Editing a minibinder against a Streptomyces DUF3558 protein

A phenylalanine on a surface loop is the most distinctive residue of this site, which lies on a DUF3558 domain-containing protein from Streptomyces mesophilus. The binder is a helical minibinder of 68 residues. Every structure and binding effect described here is a prediction, and nothing has been measured.

Target sequence: MNSRSWLASIGIMAVIASASGCTSKPNEPTGLSASEICDGTLDSSSRTALEKISGSSNFEENYFGTSEAFTLDRVVKNLHSDTSERATCYVSNKESAGKPLLDIDFEAVNRHPSPDPEGADRRNQYEFPMGEFAIVGEQGGATLFFSCPNKGDSGTTQFVKATLFTILPLAADEMTILNSVSRRLADKMGCADVANLPAKVPAPTGG

Starting binder: MKVTLDQILDILKKYPGSGDTEELREFVKEYGPDDTTENEFNILEFHFLRGEGEDVIEKLKEFVKENS

Computed backbone of the complex, before any changes:
Amino acid sequence: MNSRSWLASIGIMAVIASASGCTSKPNEPTGLSASEICDGTLDSSSRTALEKISGSSNFEENYFGTSEAFTLDRVVKNLHSDTSERATCYVSNKESAGKPLLDIDFEAVNRHPSPDPEGADRRNQYEFPMGEFAIVGEQGGATLFFSCPNKGDSGTTQFVKATLFTILPLAADEMTILNSVSRRLADKMGCADVANLPAKVPAPTGG
Amino acid sequence: MKVTLDQILDILKKYPGSGDTEELREFVKEYGPDDTTENEFNILEFHFLRGEGEDVIEKLKEFVKENS
């Protein structure tokens, strides 16, 4: 494996002509817009939340280990794999110094928690009435389980677990972002009709 | 014995703990890849610092011991 010096073809720089209204470009086009990260799965509400709270419109995607960049195709292909092979959308910027603005992954699972609004209220967590179980917890995490029967090498599993971690104080917007990506995945997997992922995240239960 | 960054990350995602990030860096220098980048350290450190749970360094050491 000695082809670190792969020369990328000169890309068509004219593709950005529609954005030529910018006053001054950085001389190094190293970042991605909110519409480009996570395989273009962030809807307008999610992009707005991310840009507003991060204070940035220029992002980097990182990945780790032997995995390629995040795409929905890779999410589906590796849904039953160990963490090291599952596709992760890991987003940072210059200011975060590699720490995640978003860290989103998906895995196939056969179980999900039951709603527990009393327990959630005890810890200042927000449960949402969507999917099979949806919660935004303390310490920068959101979790969403949704019904999506899927086949792996070892048989069929019933659910997908979506997880988001972030350093940003996104609160309920964590679920807006996680839901945006999850809806696109559910569409691709053919389970949108059973996933119960509404286009607009409903108000939290009890919270 | 060497472990991969992916194996370390898997443990950190399962056992959200807290601790001194220098301990994590020392663990990676001893048991991880020699060419670990600062970005890769930052990824690991985020998951290392997510919780207030048990000492996750001990979980990492157990993993190395069980796989040596």

That phenylalanine is the target's Phe64, and the binder meets it with helices 1 and 3. All edits are to the binder, and each mutant is built on the running best and compared with it.

Mutant 1 combines p.Asp6Tyr in helix 1 with p.Asn39Glu and p.Arg50Lys in helix 3. Asp6 lies against the target's Gly65 and Ser84, Asn39 grazes Gly98, and Arg50 rests on Phe165. The mutant is predicted to bind better and becomes the running best. In a shifted pose, Tyr6 packs on the target's Phe64 and Ser84, Glu39 lies against Asn62 and hydrogen bonds to the Tyr63 backbone, and Lys50 forms a salt bridge with Asp103 while staying on Phe165. The binder's Lys13 and His47 lose their links to Asp103. Aromatic packing and better polar pairing may both help, but no edit can be credited alone.

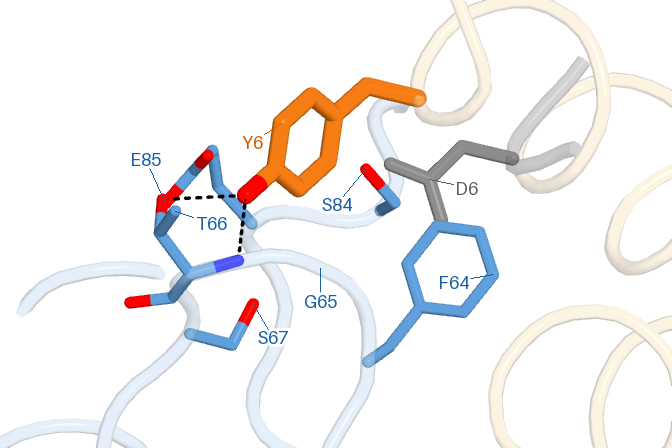
The p.Asp6Tyr edit near the target's Phe64, Gly65 and Ser84, with the old side chain gray, the new one orange and target residues blue. The close-ups each come from a single predicted structure, whose polar contacts are dashed; some don't hold up in repeat predictions, and the text doesn't count them.

Mutant 2 carries p.Tyr15Thr, p.His47Tyr and p.Lys50Arg. Tyr15, in a loop, has no lasting target contact. His47 in helix 3 hydrogen bonds to the target's Tyr90, and Lys50 pairs with Asp103. This set underperforms in silico and is dropped. Thr15 makes no steady contact either, while Tyr47 packs on the target's Tyr90 and Phe165 and hydrogen bonds to Asp103. Arg50 only brushes Phe165. The pose shifts, and losing the salt bridge at position 50 and Glu39's backbone bond may outweigh the gains, which include new salt bridges from helix 1.

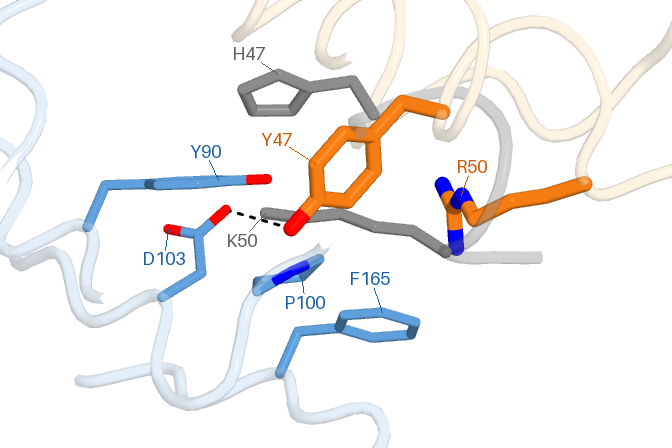
The p.His47Tyr and p.Lys50Arg edits beside the target's Tyr90, Asp103 and Phe165.

Mutant 3 brings together p.Leu5Phe and p.Lys13Gln in helix 1 and p.Leu44Met in helix 3. Both leucines touch the target's Phe64, and Lys13 hydrogen bonds to Thr88. The predicted effect is strongly negative, so the edits are discarded. No reliable pose emerges. Reshaping two neighbors of Phe64 could spoil the fit, though the glutamine may also contribute.

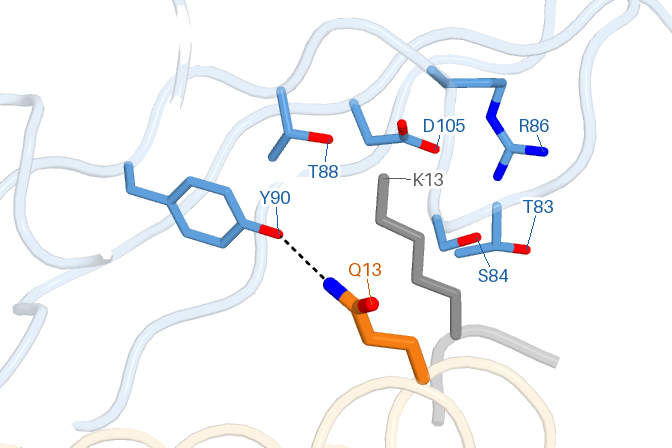
The p.Lys13Gln edit near the target's Thr83, Ser84 and Thr88.

Mutant 4 is p.Lys13Ala alone, removing the side chain that bonds to the target's Thr88. It is far superior by the score and becomes the running best. Ala13 sits against the target's Thr83, and the binder's Phe46 loses touch with Tyr90. The contacts do not fully explain so large a gain. Perhaps a methyl group lets helix 1 settle without the cost of confining a long, charged side chain.

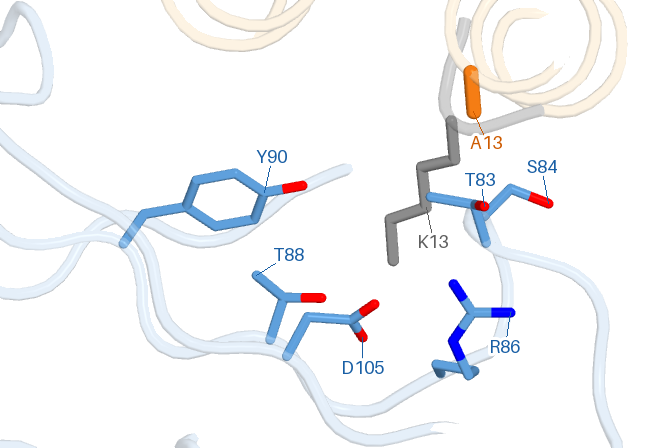
The p.Lys13Ala edit near the target's Thr83, Ser84 and Thr88.

Mutant 5 makes p.Leu5Phe, p.Tyr6Phe and p.Glu39Asp. Leu5 and Tyr6 both touch the target's Phe64, Tyr6 also hydrogen bonds to the Thr66 backbone, and Glu39 bonds to Asn62 and the Tyr63 backbone. It is predicted to bind much worse and is set aside. The binder docks differently, with Phe5 on the target's Lys99 and Pro100, Phe6 among Asn62, Phe64, Tyr90 and Gly98, and Asp39 just reaching Gln139. Removing a hydroxyl and shortening the acid may cost the hydrogen bonds that orient the binder.

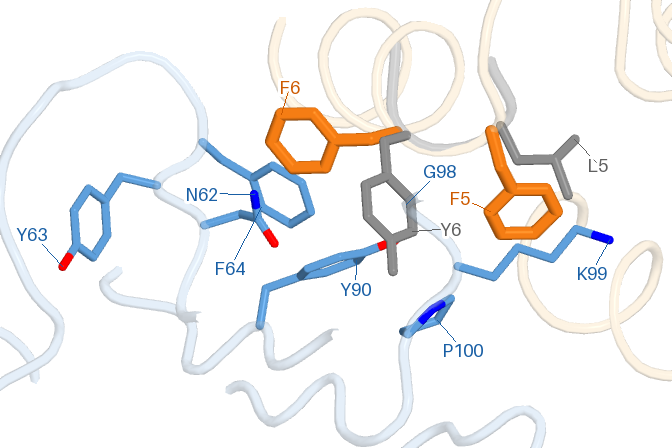
An overlay showing p.Tyr6Phe and p.Leu5Phe with the target's Phe64, Tyr90, Lys99 and Pro100.

Mutant 6 is p.Phe46Asn, in helix 3. Phe46 spreads over the target's Pro100, Leu101, Leu102, Asp103 and Phe165. The edit is predicted to be very damaging and is not kept. The complex no longer has a dependable pose, probably because a small polar amide cannot cover this largely nonpolar patch as a ring does.

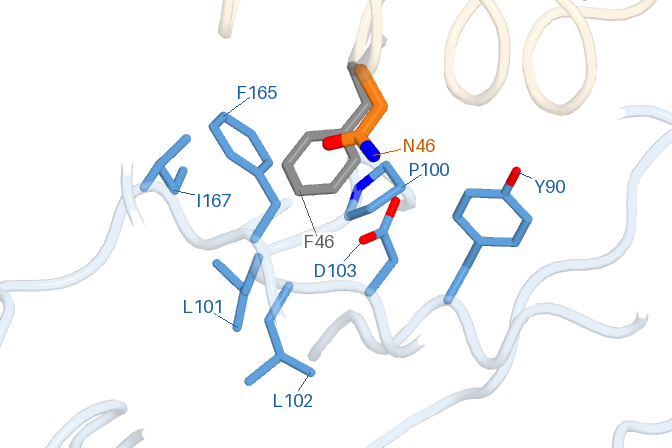
An overlay showing p.Phe46Asn with the target's Pro100, Leu102 and Phe165.

Mutant 7 joins p.Tyr6Val, p.Leu9Trp and p.Glu39Leu. Tyr6 and its helix 1 neighbor Leu9 both pack on the target's Phe64 and Ser84, while Glu39 bonds to Asn62 and Tyr63. It underperforms badly in silico, leaving the running best unchanged. Its placement is uncertain. Valine could leave a gap, tryptophan could crowd the interface, and leucine has no side-chain hydrogen bonds to offer.

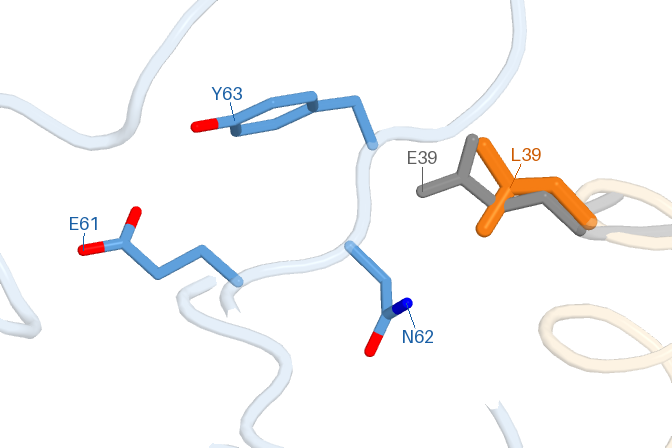
An overlay showing p.Glu39Leu with the target's Glu61, Asn62 and Tyr63.

Mutant 8 is p.Glu40Pro, at a helix 3 residue that leans on the target's Phe64. It is far inferior by the score and is dropped. No convincing complex forms in the model. Proline is rigid and lacks a backbone NH, so it may distort the helix just where it meets the target's loop.

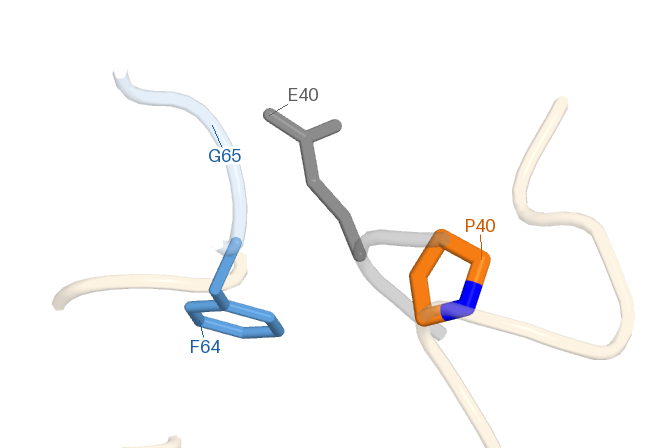
The p.Glu40Pro edit beside the target's Phe64 and Gly65.

Mutant 9 has p.Ala13Ile, p.Leu44Tyr and p.Phe46Ala. Ala13 touches the target's Thr83, Leu44 touches Phe64, and Phe46 covers the patch around Pro100 and Phe165. Predicted binding is much worse, and the set is abandoned. The pose is unresolved. Losing the ring is a likely cause, given mutant 6, but added bulk at the other positions could matter too.

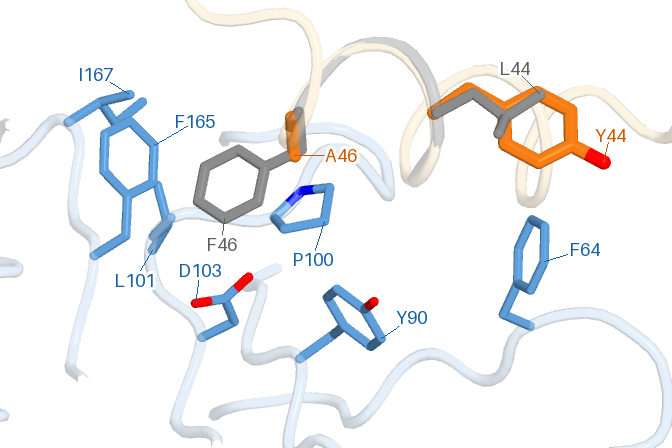
An overlay showing p.Phe46Ala and p.Leu44Tyr with the target's Phe64, Pro100 and Phe165.

Mutant 10 is p.Tyr6Glu. Tyr6 packs on the target's Phe64, Gly65 and Ser84 and bonds to the Thr66 backbone. The predicted effect is sharply negative, so tyrosine stays. The model cannot place this binder with confidence, which suggests that a flexible acid is a poor substitute for a ring beside Phe64.

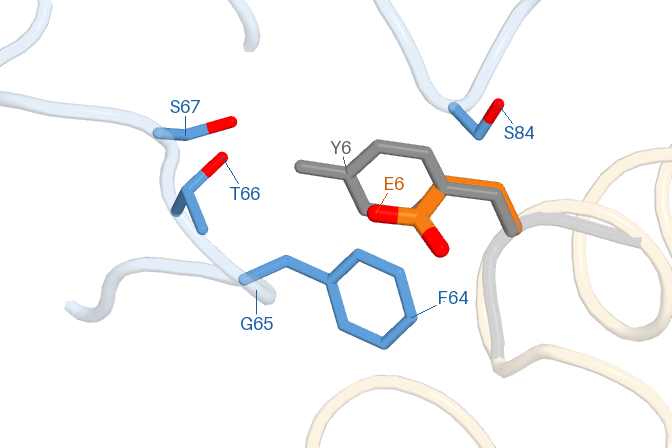
An overlay showing p.Tyr6Glu with the target's Phe64, Thr66 and Ser84.

Mutant 11 combines p.Leu9Tyr, p.Ala13Arg and p.Phe46Asp. Leu9 rests on the target's Phe64 and Ser84, Ala13 on Thr83, and Phe46 on the Pro100 patch. Together they are predicted to be highly damaging, and none is retained. There is no trustworthy pose to inspect. Aspartate would put a negative charge beside the target's Asp103, while the other edits might crowd helix 1.

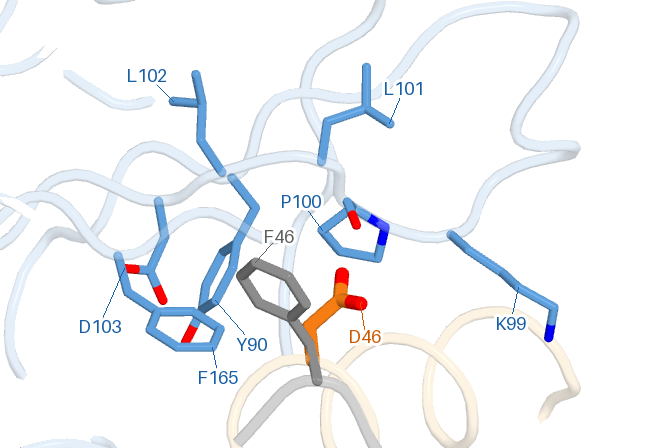
An overlay showing p.Phe46Asp with the target's Pro100, Asp103 and Phe165.

Mutant 12 carries p.Tyr6Leu, p.Leu44Ile and p.Lys50Gly. Tyr6 and Leu44 flank the target's Phe64, and Lys50 contacts Asp103 and Phe165. By the score it is greatly inferior, and it goes no further. Docking is indeterminate. Glycine gives up the salt bridge and may loosen the helix, and the other edits reshape the surface around Phe64.

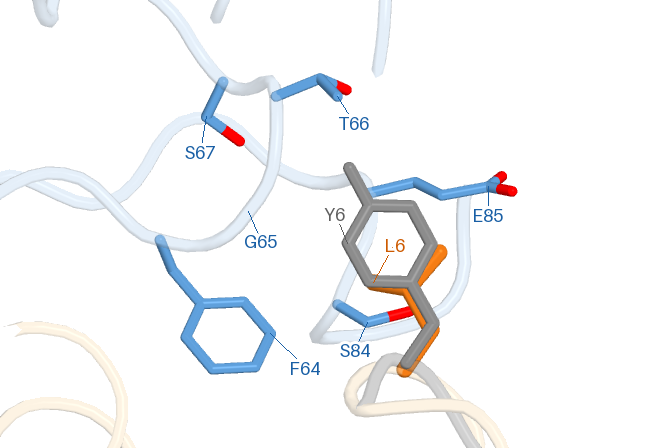
An overlay showing p.Tyr6Leu with the target's Phe64, Thr66 and Ser84.

Mutant 13 makes p.Leu9Glu, p.Ala13Met and p.Lys50Asn. The old residues touch the target's Phe64 and Ser84, Thr83, and Asp103 and Phe165, respectively. It is predicted to bind far worse and is discarded. No clear binding mode appears. A charge against Phe64, extra bulk at Thr83 and the missing salt bridge are all plausible causes.

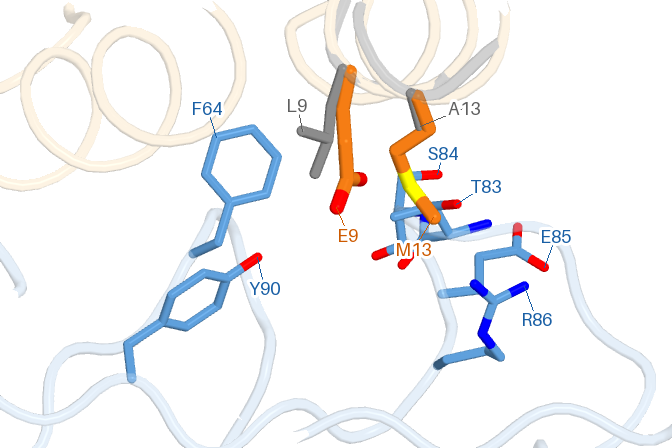
An overlay showing p.Leu9Glu and p.Ala13Met with the target's Phe64, Thr83 and Ser84.

Mutant 14 combines p.Leu12Val in helix 1, p.Glu40Asp in helix 3 and p.Val56Thr in helix 4. Only Glu40 has a steady target contact, with Phe64. The mutant outperforms the running best in silico and replaces it. Asp40 keeps that contact and adds a hydrogen bond to the target's Gly65 backbone, while the binder's Leu9 gains Thr83 and Glu39 packs on Tyr63. The shorter acid may suit the loop, although Val12 and Thr56, still without steady contacts, could act through the binder's fold.

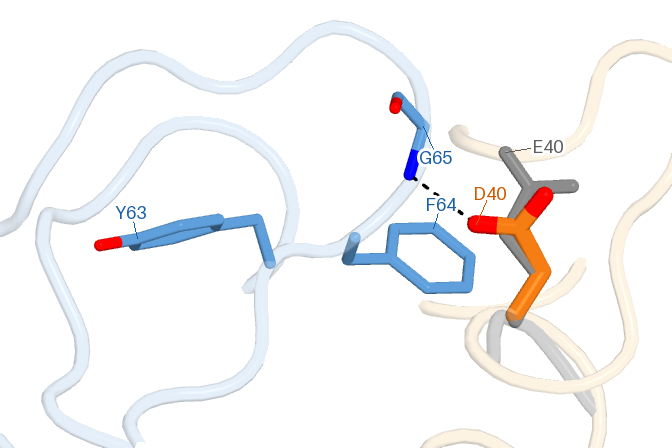
The p.Glu40Asp edit beside the target's Tyr63, Phe64 and Gly65.

Mutant 15 has p.Leu5Met, p.Glu39Arg and p.Phe46His. Leu5 touches the target's Phe64, Glu39 holds Asn62 and Tyr63, and Phe46 covers the Pro100 patch. The predicted effect is heavily negative, and the edits are dropped. In a different pose, Met5 meets the target's Lys99, Arg39 pairs with Glu174, and His46 bonds to Asp105 while packing on Thr163 and Phe165. These new contacts apparently cannot replace the old ones.

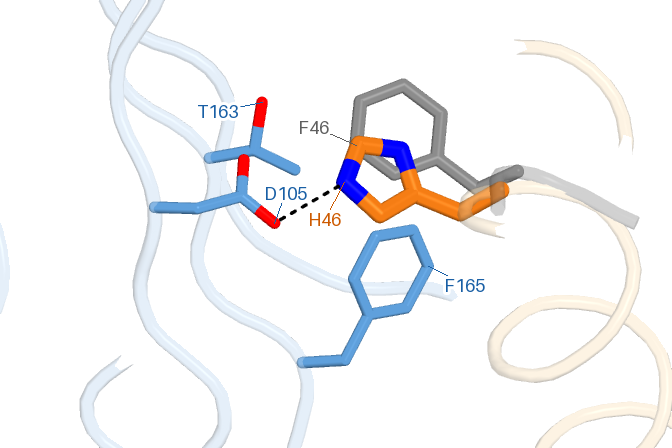
An overlay showing p.Phe46His with the target's Asp105, Thr163 and Phe165.

Mutant 16 is p.Asp10Ser, in helix 1. Asp10 sits near the target's like-charged Asp82, and it hydrogen bonds to the backbone of Thr83 and Ser84 and to the Ser84 side chain. The edit is predicted to be severely damaging, so aspartate remains. The pose becomes unreliable. Those hydrogen bonds seem worth more than relieving the repulsion, and serine probably cannot reproduce them.

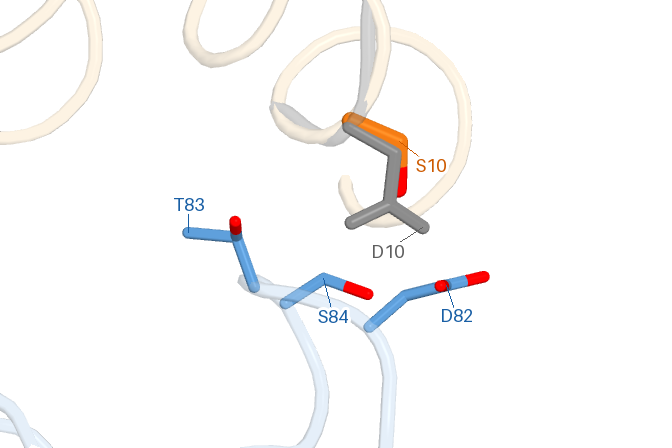
An overlay showing p.Asp10Ser with the target's Asp82, Thr83 and Ser84.

Mutant 17 joins p.Leu5Phe, p.Ala13Pro and p.Ile43Leu. Leu5 touches the target's Phe64 and Ala13 touches Thr83, while Ile43 in helix 3 nestles among Asn62, Tyr63, Phe64 and Tyr90. It underperforms by a wide margin in silico and is not adopted. The model settles on no firm pose. Proline may disrupt helix 1, so this says little about leucine at position 43.

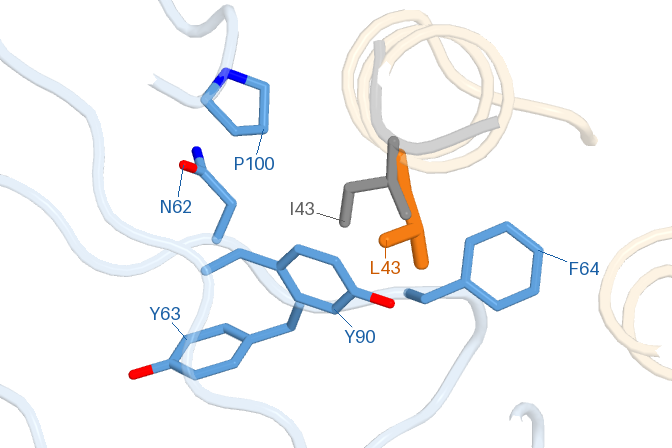
An overlay showing p.Ile43Leu with the target's Asn62, Tyr63, Phe64 and Tyr90.

Mutant 18 carries p.Tyr6Trp, p.Leu9His and p.Glu39Asp. Tyr6 packs on the target's Phe64 and Ser84 and bonds to Thr66, Leu9 touches Phe64, Thr83 and Ser84, and Glu39 holds Asn62 and Tyr63. It is predicted to bind much worse and is set aside. Trp6 keeps the packing but bonds to the Ser84 backbone instead, His9 retains only Phe64, and Asp39 merely skims Ala97. The binder's Asp10 also loses its bond to Thr83. Weaker anchoring on both helices is the likely explanation.

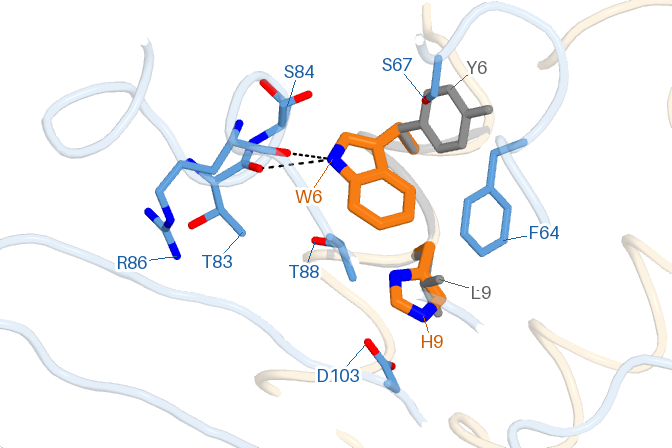
An overlay showing p.Tyr6Trp and p.Leu9His with the target's Phe64, Thr83 and Ser84.

The best design overall is mutant 14, which carries p.Asp6Tyr, p.Leu12Val, p.Lys13Ala, p.Asn39Glu, p.Glu40Asp, p.Arg50Lys and p.Val56Thr. It is predicted to bind far better than the starting binder, with a confidently modelled interface.

Final binder: MKVTLYQILDIVAKYPGSGDTEELREFVKEYGPDDTTEEDFNILEFHFLKGEGEDTIEKLKEFVKENS

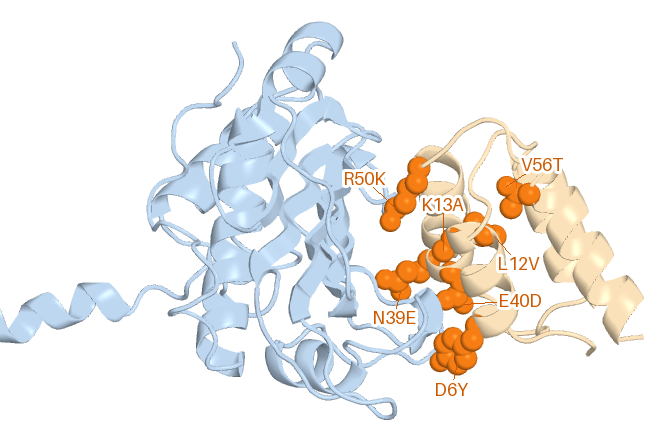
The whole final complex, with the target pale blue, the binder pale orange and side chains that differ from the start as orange spheres.

The predictions favor a binder that surrounds the target's Phe64 with the nonpolar Leu5, Leu9, Ile43 and Leu44 and the ring of Tyr6, and lays Phe46 across the patch from Pro100 to Phe165. They also favor Asp10 against the target's Thr83 and Ser84, with a small alanine at position 13. Single edits support positions 6, 10, 13 and 46 directly. The case for Glu39 at the target's Asn62 and Tyr63, Asp40 at Gly65 and Lys50 at Asp103 rests on combined edits.

The changes to avoid, by these predictions, are an acid at position 6, serine at 10, a return to lysine at 13, proline at 40 and a small polar residue at 46. Enlarging the leucines around Phe64 or shortening Glu39 also looks risky, though neither is tested alone.